# Nanobody substitutions at the surface of a transcriptional regulator

A tryptophan on a helix marks the site considered here on the target, a transcriptional regulator. Its neighbours include a methionine, an arginine and several other aromatic residues, and a nearby strand extends the surface. The binder is a nanobody, with three binding loops called CDR1, CDR2 and CDR3.

Target sequence, possibly a single domain of the protein: MNSHIRYKGYEVAPAAQQLPNGLFAANLTIEKTSANHGQAYSFDALDYFFDEEHALAYAFRWGRMWIDNHQ

Starting nanobody: QVQLVESGGGVVQPGRSLRLSCAASGFEVKFQNMGWYRQAPGKQRELVASIEVFDGSLYYADSVKGRFTISRDNSKNTMYLQMNSLKPEDTAVYYCAKITSLGALPDNNVWGQGTQVTVSS

A model of the two together, with the target as the first chain:
């Protein structure tokens, strides 16, 4: 997935990293969008899934939760 | 580096209480599925209690319902297991865990080293 998703002033970039054992790690980058240099937060291996799409959905849901707790 | 360290185990008489602690580093406990497992000699490791990340839903194994309480203190990045009315059947090594969606597969959780709880008459 090459697109970022905007949520409450952040760019949320979920990713699914395929591992050697066939699982997908749910990874996430969150960047606050501002006129100055934005802060970026990187989260690796939030959880693991058999399905790429489930890993992406989890990372995005997790990102919304994180942003809601860091307003 | 992600790390979990359990403490608070010991030897106690039946009917007494213990409080286990799980100090986490490398991640925030409030943003993860977290839980306590136990393993008695000759048995498989079993889930005792857990906290679901998104809505905070609690799970307890039937054998401990009403006696054990899982909680967390997010300011100390620490999870707890309050164990009341302990029975000899509760004797086990207790492990805290960062639980993945594949929690039944042992290599995907992050585990602490474990703390021994012994309930002896």

All structures and binding effects described here are computed, not measured. Numbering runs sequentially along each chain and follows no antibody scheme.

Initially, binder Phe31 in CDR1 lies against target Trp62 and its neighbours, with binder Val53 and Phe54 in CDR2 on the same helical face. In CDR3, Ser101 and Leu102 meet the strand around target Asp47 and Tyr48. Each candidate is compared with the reference, the best design so far, which at first is the starting nanobody.

## Q32L and F54E

Together, Q32L and F54E are predicted to weaken binding. Binder Gln32 only grazes target Leu46, whereas binder Phe54 rests against target Tyr58, Arg61, Trp62 and Met65. A carboxylate plausibly suits this largely nonpolar patch less than a ring does, but the candidate cannot be placed reliably, and neither substitution can be blamed alone. The reference stays.

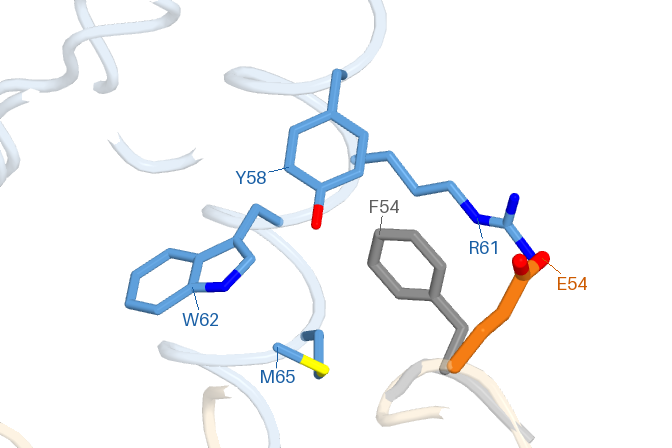
F54E laid onto the earlier design's pose, with the old side chain in gray, the new one in orange, and target Tyr58, Arg61, Trp62 and Met65 in blue. In every panel, a dashed line is a polar contact in that particular model; only those that persist from model to model count as bonds in the text.

## F54Y and L102F

The candidate with F54Y and L102F ranks worse and is set aside. Tyrosine adds a hydroxyl to the binder ring on the helix, while phenylalanine enlarges a side chain that sits against target Leu23, Tyr48 and Phe50. Either might fit poorly, but without a dependable model of the complex the cause remains open.

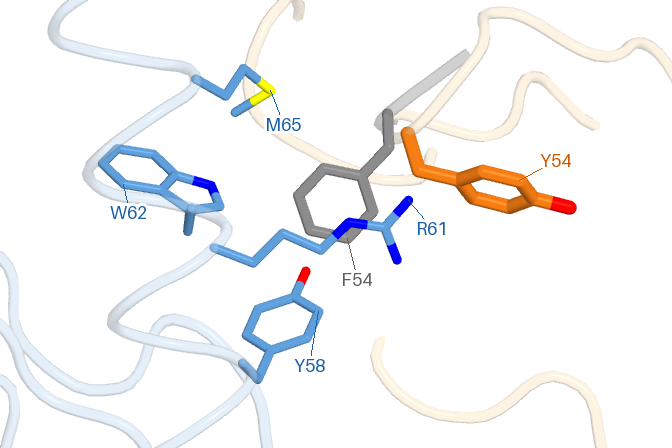
F54Y laid onto the earlier pose, beside target Tyr58, Arg61, Trp62 and Met65.

## S101K

On its own, S101K is predicted to be damaging. Binder Ser101 makes two hydrogen bonds to target Asp47, one through its own backbone, and another to the backbone of target Tyr48. Lysine might seem a natural partner for aspartate, yet its long, charged chain may disturb these close bonds. Its placement is too uncertain to confirm this, and serine stays.

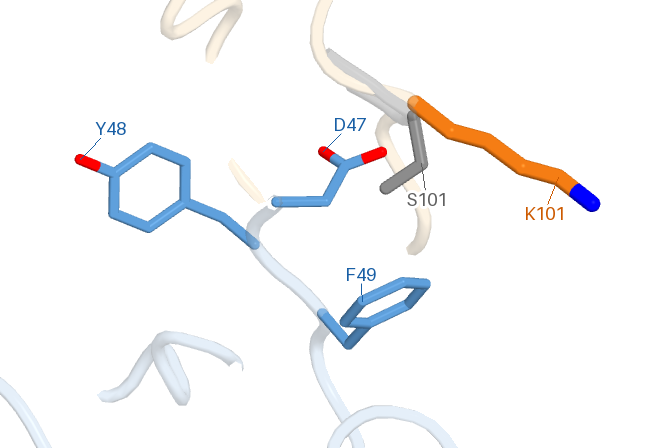
S101K superimposed on the earlier pose, near target Asp47, Tyr48 and Phe49.

## Q32V and S101K

Pairing Q32V with S101K also comes out behind in the prediction. Valine replaces a glutamine in marginal contact with target Leu46, and lysine again replaces the hydrogen-bonding serine. No trustworthy pose emerges, so the lesson is only that valine does not rescue the lysine variant. Neither is kept.

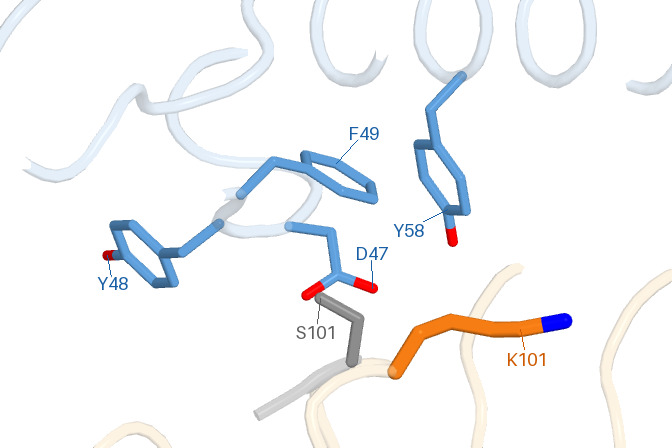
S101K laid onto the earlier pose, with target Asp47, Tyr48, Phe49 and Tyr58.

## K30I and F31M

With K30I and F31M in CDR1, predicted binding is greatly improved. Binder Ile30 settles against target Asn69, which lysine hardly reaches. Binder Met31 keeps the backbone hydrogen bond to target Trp62 and the packing with Trp62, Met65 and Trp66, while giving up phenylalanine's contacts with Asn69 and His70.

Further away, binder Leu102, Leu105 and Asn108 gain contacts with target Phe49, Leu23 and Tyr48, respectively. A flexible methionine beside a compact isoleucine may let the whole nanobody seat better, though their contributions cannot be separated. Both enter the reference.

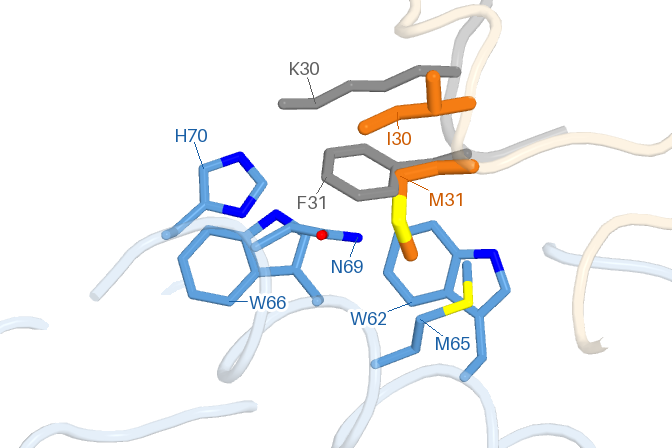
F31M and K30I beside target Trp62, Met65, Trp66, Asn69 and His70.

## Q32F

Q32F is predicted to strengthen binding. Where binder Gln32 merely brushes target Leu46 and Trp62, phenylalanine packs against both, probably filling a nonpolar space between strand and helix. Binder Leu102 loses its contact with target Phe50, but the balance is favorable and Phe32 is carried forward.

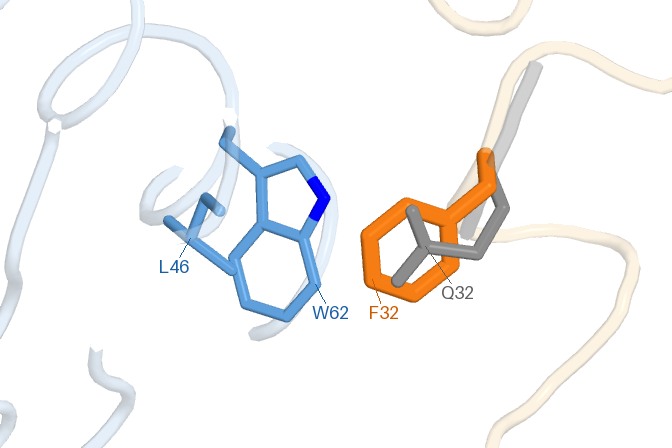
Q32F with target Leu46 and Trp62.

## V53L

Predicted binding is essentially unchanged by V53L. Both side chains lie against target Met65, and the extra carbon finds no new partner. The reference retains valine.

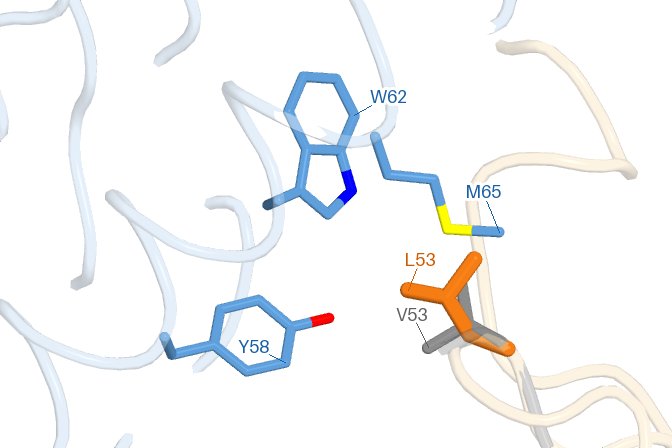
V53L near target Tyr58, Trp62 and Met65.

## F54D

The F54D candidate ranks far worse. Binder Asp54 touches target Arg61 and forms a salt bridge with it, but loses the ring's contacts with target Tyr58, Trp62 and Met65. One charge pair apparently cannot repay the loss of broad packing and the cost of drawing a carboxylate out of water. Phenylalanine remains.

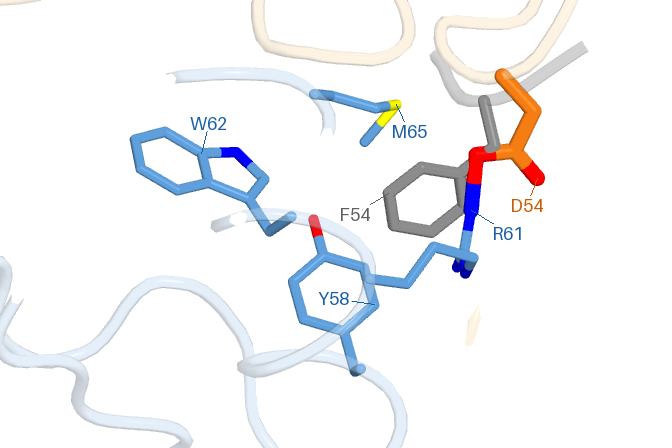
F54D among target Tyr58, Arg61, Trp62 and Met65.

## F32L and V53I

The combination of F32L and V53I is predicted to be severely damaging. Binder Leu32 holds no stable contact in place of the ring's packing with target Leu46 and Trp62, while binder Ile53 still meets target Met65. Binder Phe27 now touches target Phe43, Leu46 and Trp62, which suggests that CDR1 rearranges. The missing ring is the likelier cause, although this pair does not isolate it. Both substitutions are dropped.

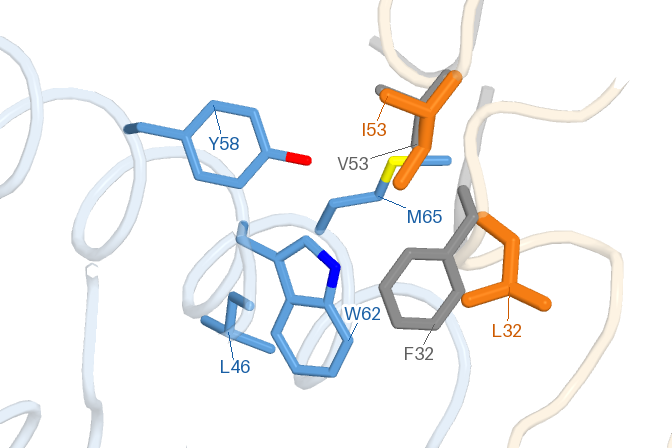
V53I and F32L with target Leu46, Tyr58, Trp62 and Met65.

## N108L

N108L, in CDR3, comes out ahead in the prediction. Like asparagine, leucine lies against target Tyr48, but its hydrocarbon side chain is plausibly a better match for the ring. Binder Thr100 gains contact with target Tyr48, and binder Ser101 with target Phe49, while binder Leu102 takes over from Leu105 against target Leu23. This candidate becomes the reference.

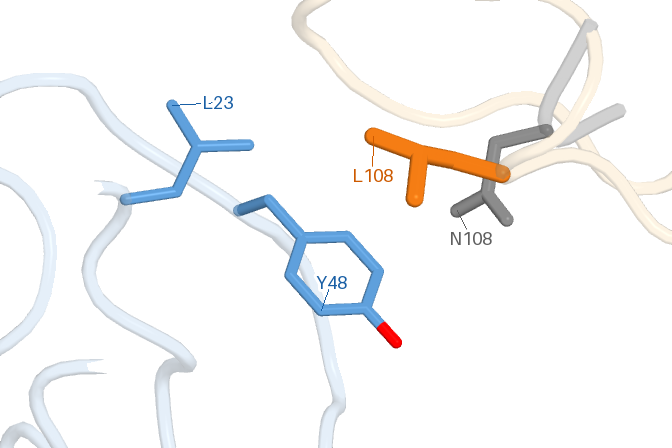
N108L beside target Leu23 and Tyr48.

## F54D with Leu108 present

Applied to the updated reference, F54D reduces predicted binding. This time aspartate keeps no consistent contact with the target, so the ring's packing on the helix is lost without even a salt bridge in return. Binder Ser101 exchanges its contact with target Phe49 for a hydrogen bond to the target's Tyr48 backbone. The reference holds.

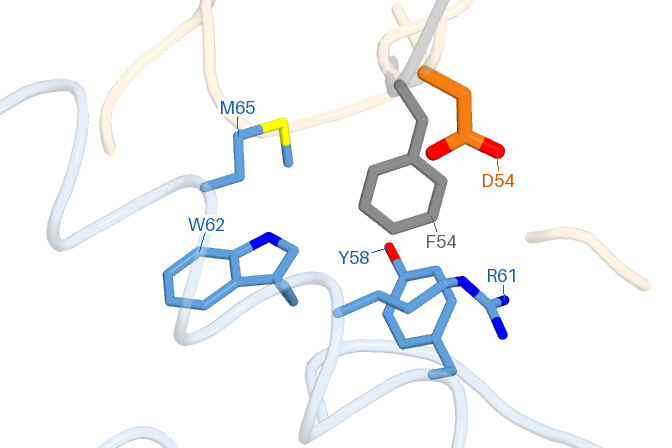
F54D shown with target Tyr58, Arg61, Trp62 and Met65.

## T100L and S101H

T100L and S101H are jointly predicted to be tolerated, ranking about level with the reference. Binder Leu100 reaches target Asp47 as well as Tyr48. Binder His101 keeps the backbone hydrogen bond to target Asp47 but loses serine's other bond to it. It also bonds to the target's Tyr48 backbone and touches Phe50 as well as Phe49.

Gains and losses may cancel, and neither substitution is adopted. Since histidine fits here, size alone is unlikely to explain the earlier lysine result.

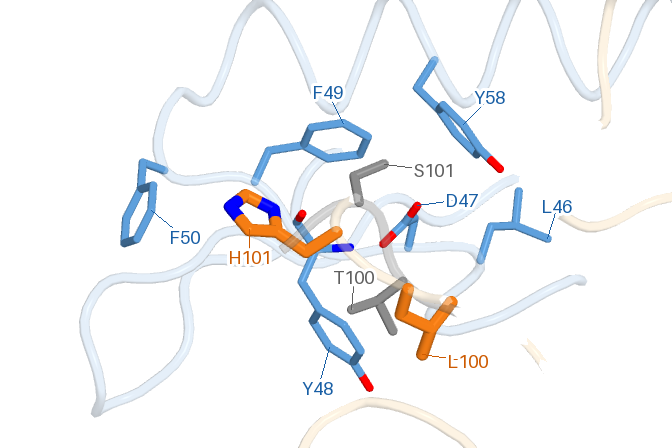
S101H and T100L with target Leu46, Asp47, Tyr48, Phe49, Phe50 and Tyr58.

## E28A and V53E

E28A with V53E falls far behind in the prediction. Alanine loses the hydrogen bond from binder Glu28 to target His70. Binder Glu53 gives up valine's packing with target Met65 and hydrogen-bonds to target Tyr58, while binder Ser101 again trades target Phe49 for the Tyr48 backbone. The lost bond, the new charge near a nonpolar patch, or both could be responsible. The pair is discarded.

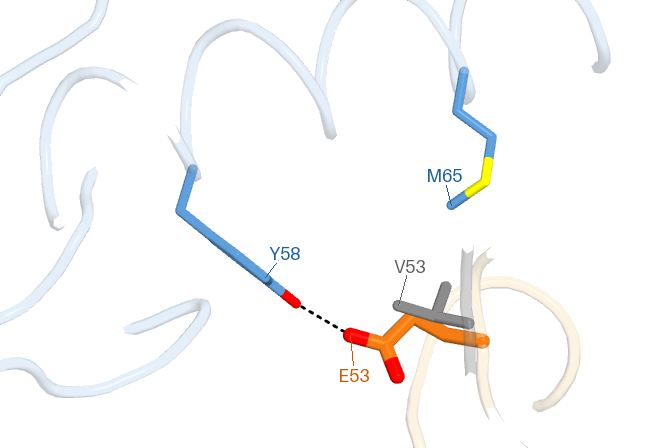
V53E beside target Tyr58 and Met65.

## F54L and T100Q

A candidate carrying F54L and T100Q ranks worse. Binder Leu54 retains target Tyr58 and Arg61 but misses Trp62 and Met65, and binder Gln100 only skims the strand where threonine packs against target Tyr48.

CDR3 contacts shift as well. Ser101 loses one hydrogen bond to target Asp47 and its contact with Phe49, but bonds to the Tyr48 backbone. Binder Leu105 replaces Leu102 at target Leu23 and also reaches target Phe50. Poorer packing at either substituted position could explain the result, and neither change is kept.

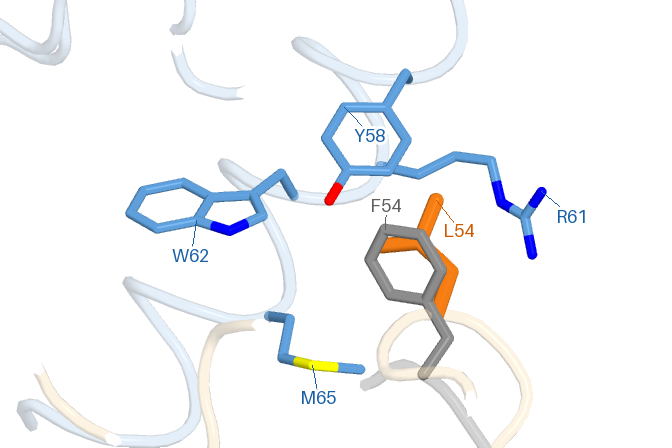
F54L with target Tyr58, Arg61, Trp62 and Met65.

## T100I

T100I leaves predicted binding about the same. Isoleucine preserves the contact with target Tyr48, while binder Ser101 loses touch with target Phe49. Threonine's hydroxyl appears dispensable, but removing it brings no clear benefit, so the reference stands.

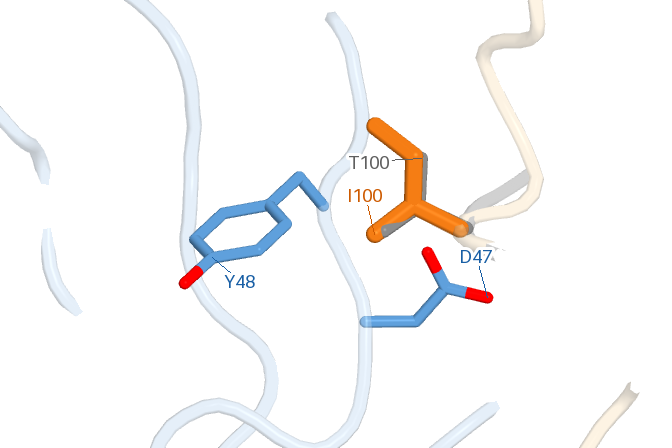
T100I next to target Asp47 and Tyr48.

## L102Y

The prediction treats L102Y as roughly neutral. Binder Leu102 contacts target Leu23, Tyr48 and Phe50, whereas tyrosine rests against target Phe49. Binder Leu105 picks up target Leu23, which may compensate. Leucine is retained.

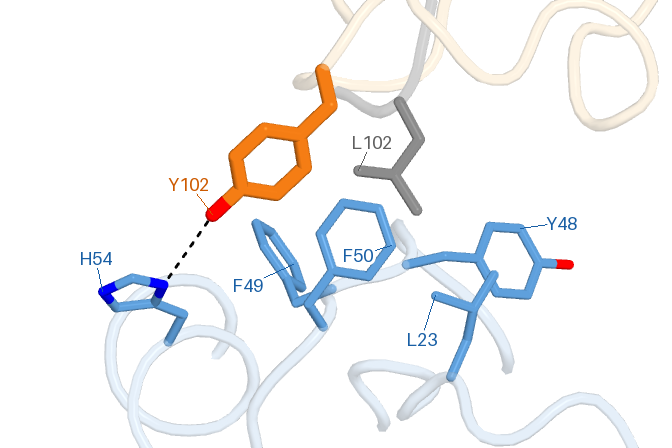
L102Y with target Leu23, Tyr48, Phe49, Phe50 and His54.

## The resulting design

The best design overall carries K30I, F31M, Q32F and N108L. It ranks far better than the start, and its interface is predicted with confidence.

Final nanobody: QVQLVESGGGVVQPGRSLRLSCAASGFEVIMFNMGWYRQAPGKQRELVASIEVFDGSLYYADSVKGRFTISRDNSKNTMYLQMNSLKPEDTAVYYCAKITSLGALPDLNVWGQGTQVTVSS

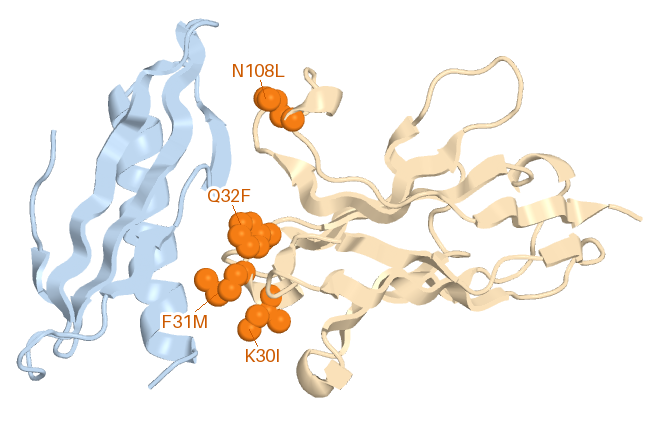
The whole final complex, with the target in pale blue, the binder in pale orange, and side chains that differ from the start as orange spheres.

## What this target wants from a binder

The predictions favor broad nonpolar coverage around target Trp62. Binder Phe54 spreads across the helix, and binder Phe32 links helix to strand. Beside them, the binder's Ile30 and Met31 are favored as a pair, valine or leucine serves at position 53, and Glu28 supplies a hydrogen bond whose separate value is untested.

Along the strand, the predictions favor leucine at binder position 108 against target Tyr48, and a residue at binder position 101 that hydrogen-bonds to the strand, as serine does and as histidine does alongside Leu100. Other binder positions allow some latitude, with threonine or isoleucine at 100 and leucine or tyrosine at 102.

The clearest things to avoid in the binder are aspartate at 54, even with target Arg61 nearby, and lysine at 101. Leucine at 32, glutamate at 53 and the other replacements tried at 54 are also suspect, although they appear only in paired substitutions.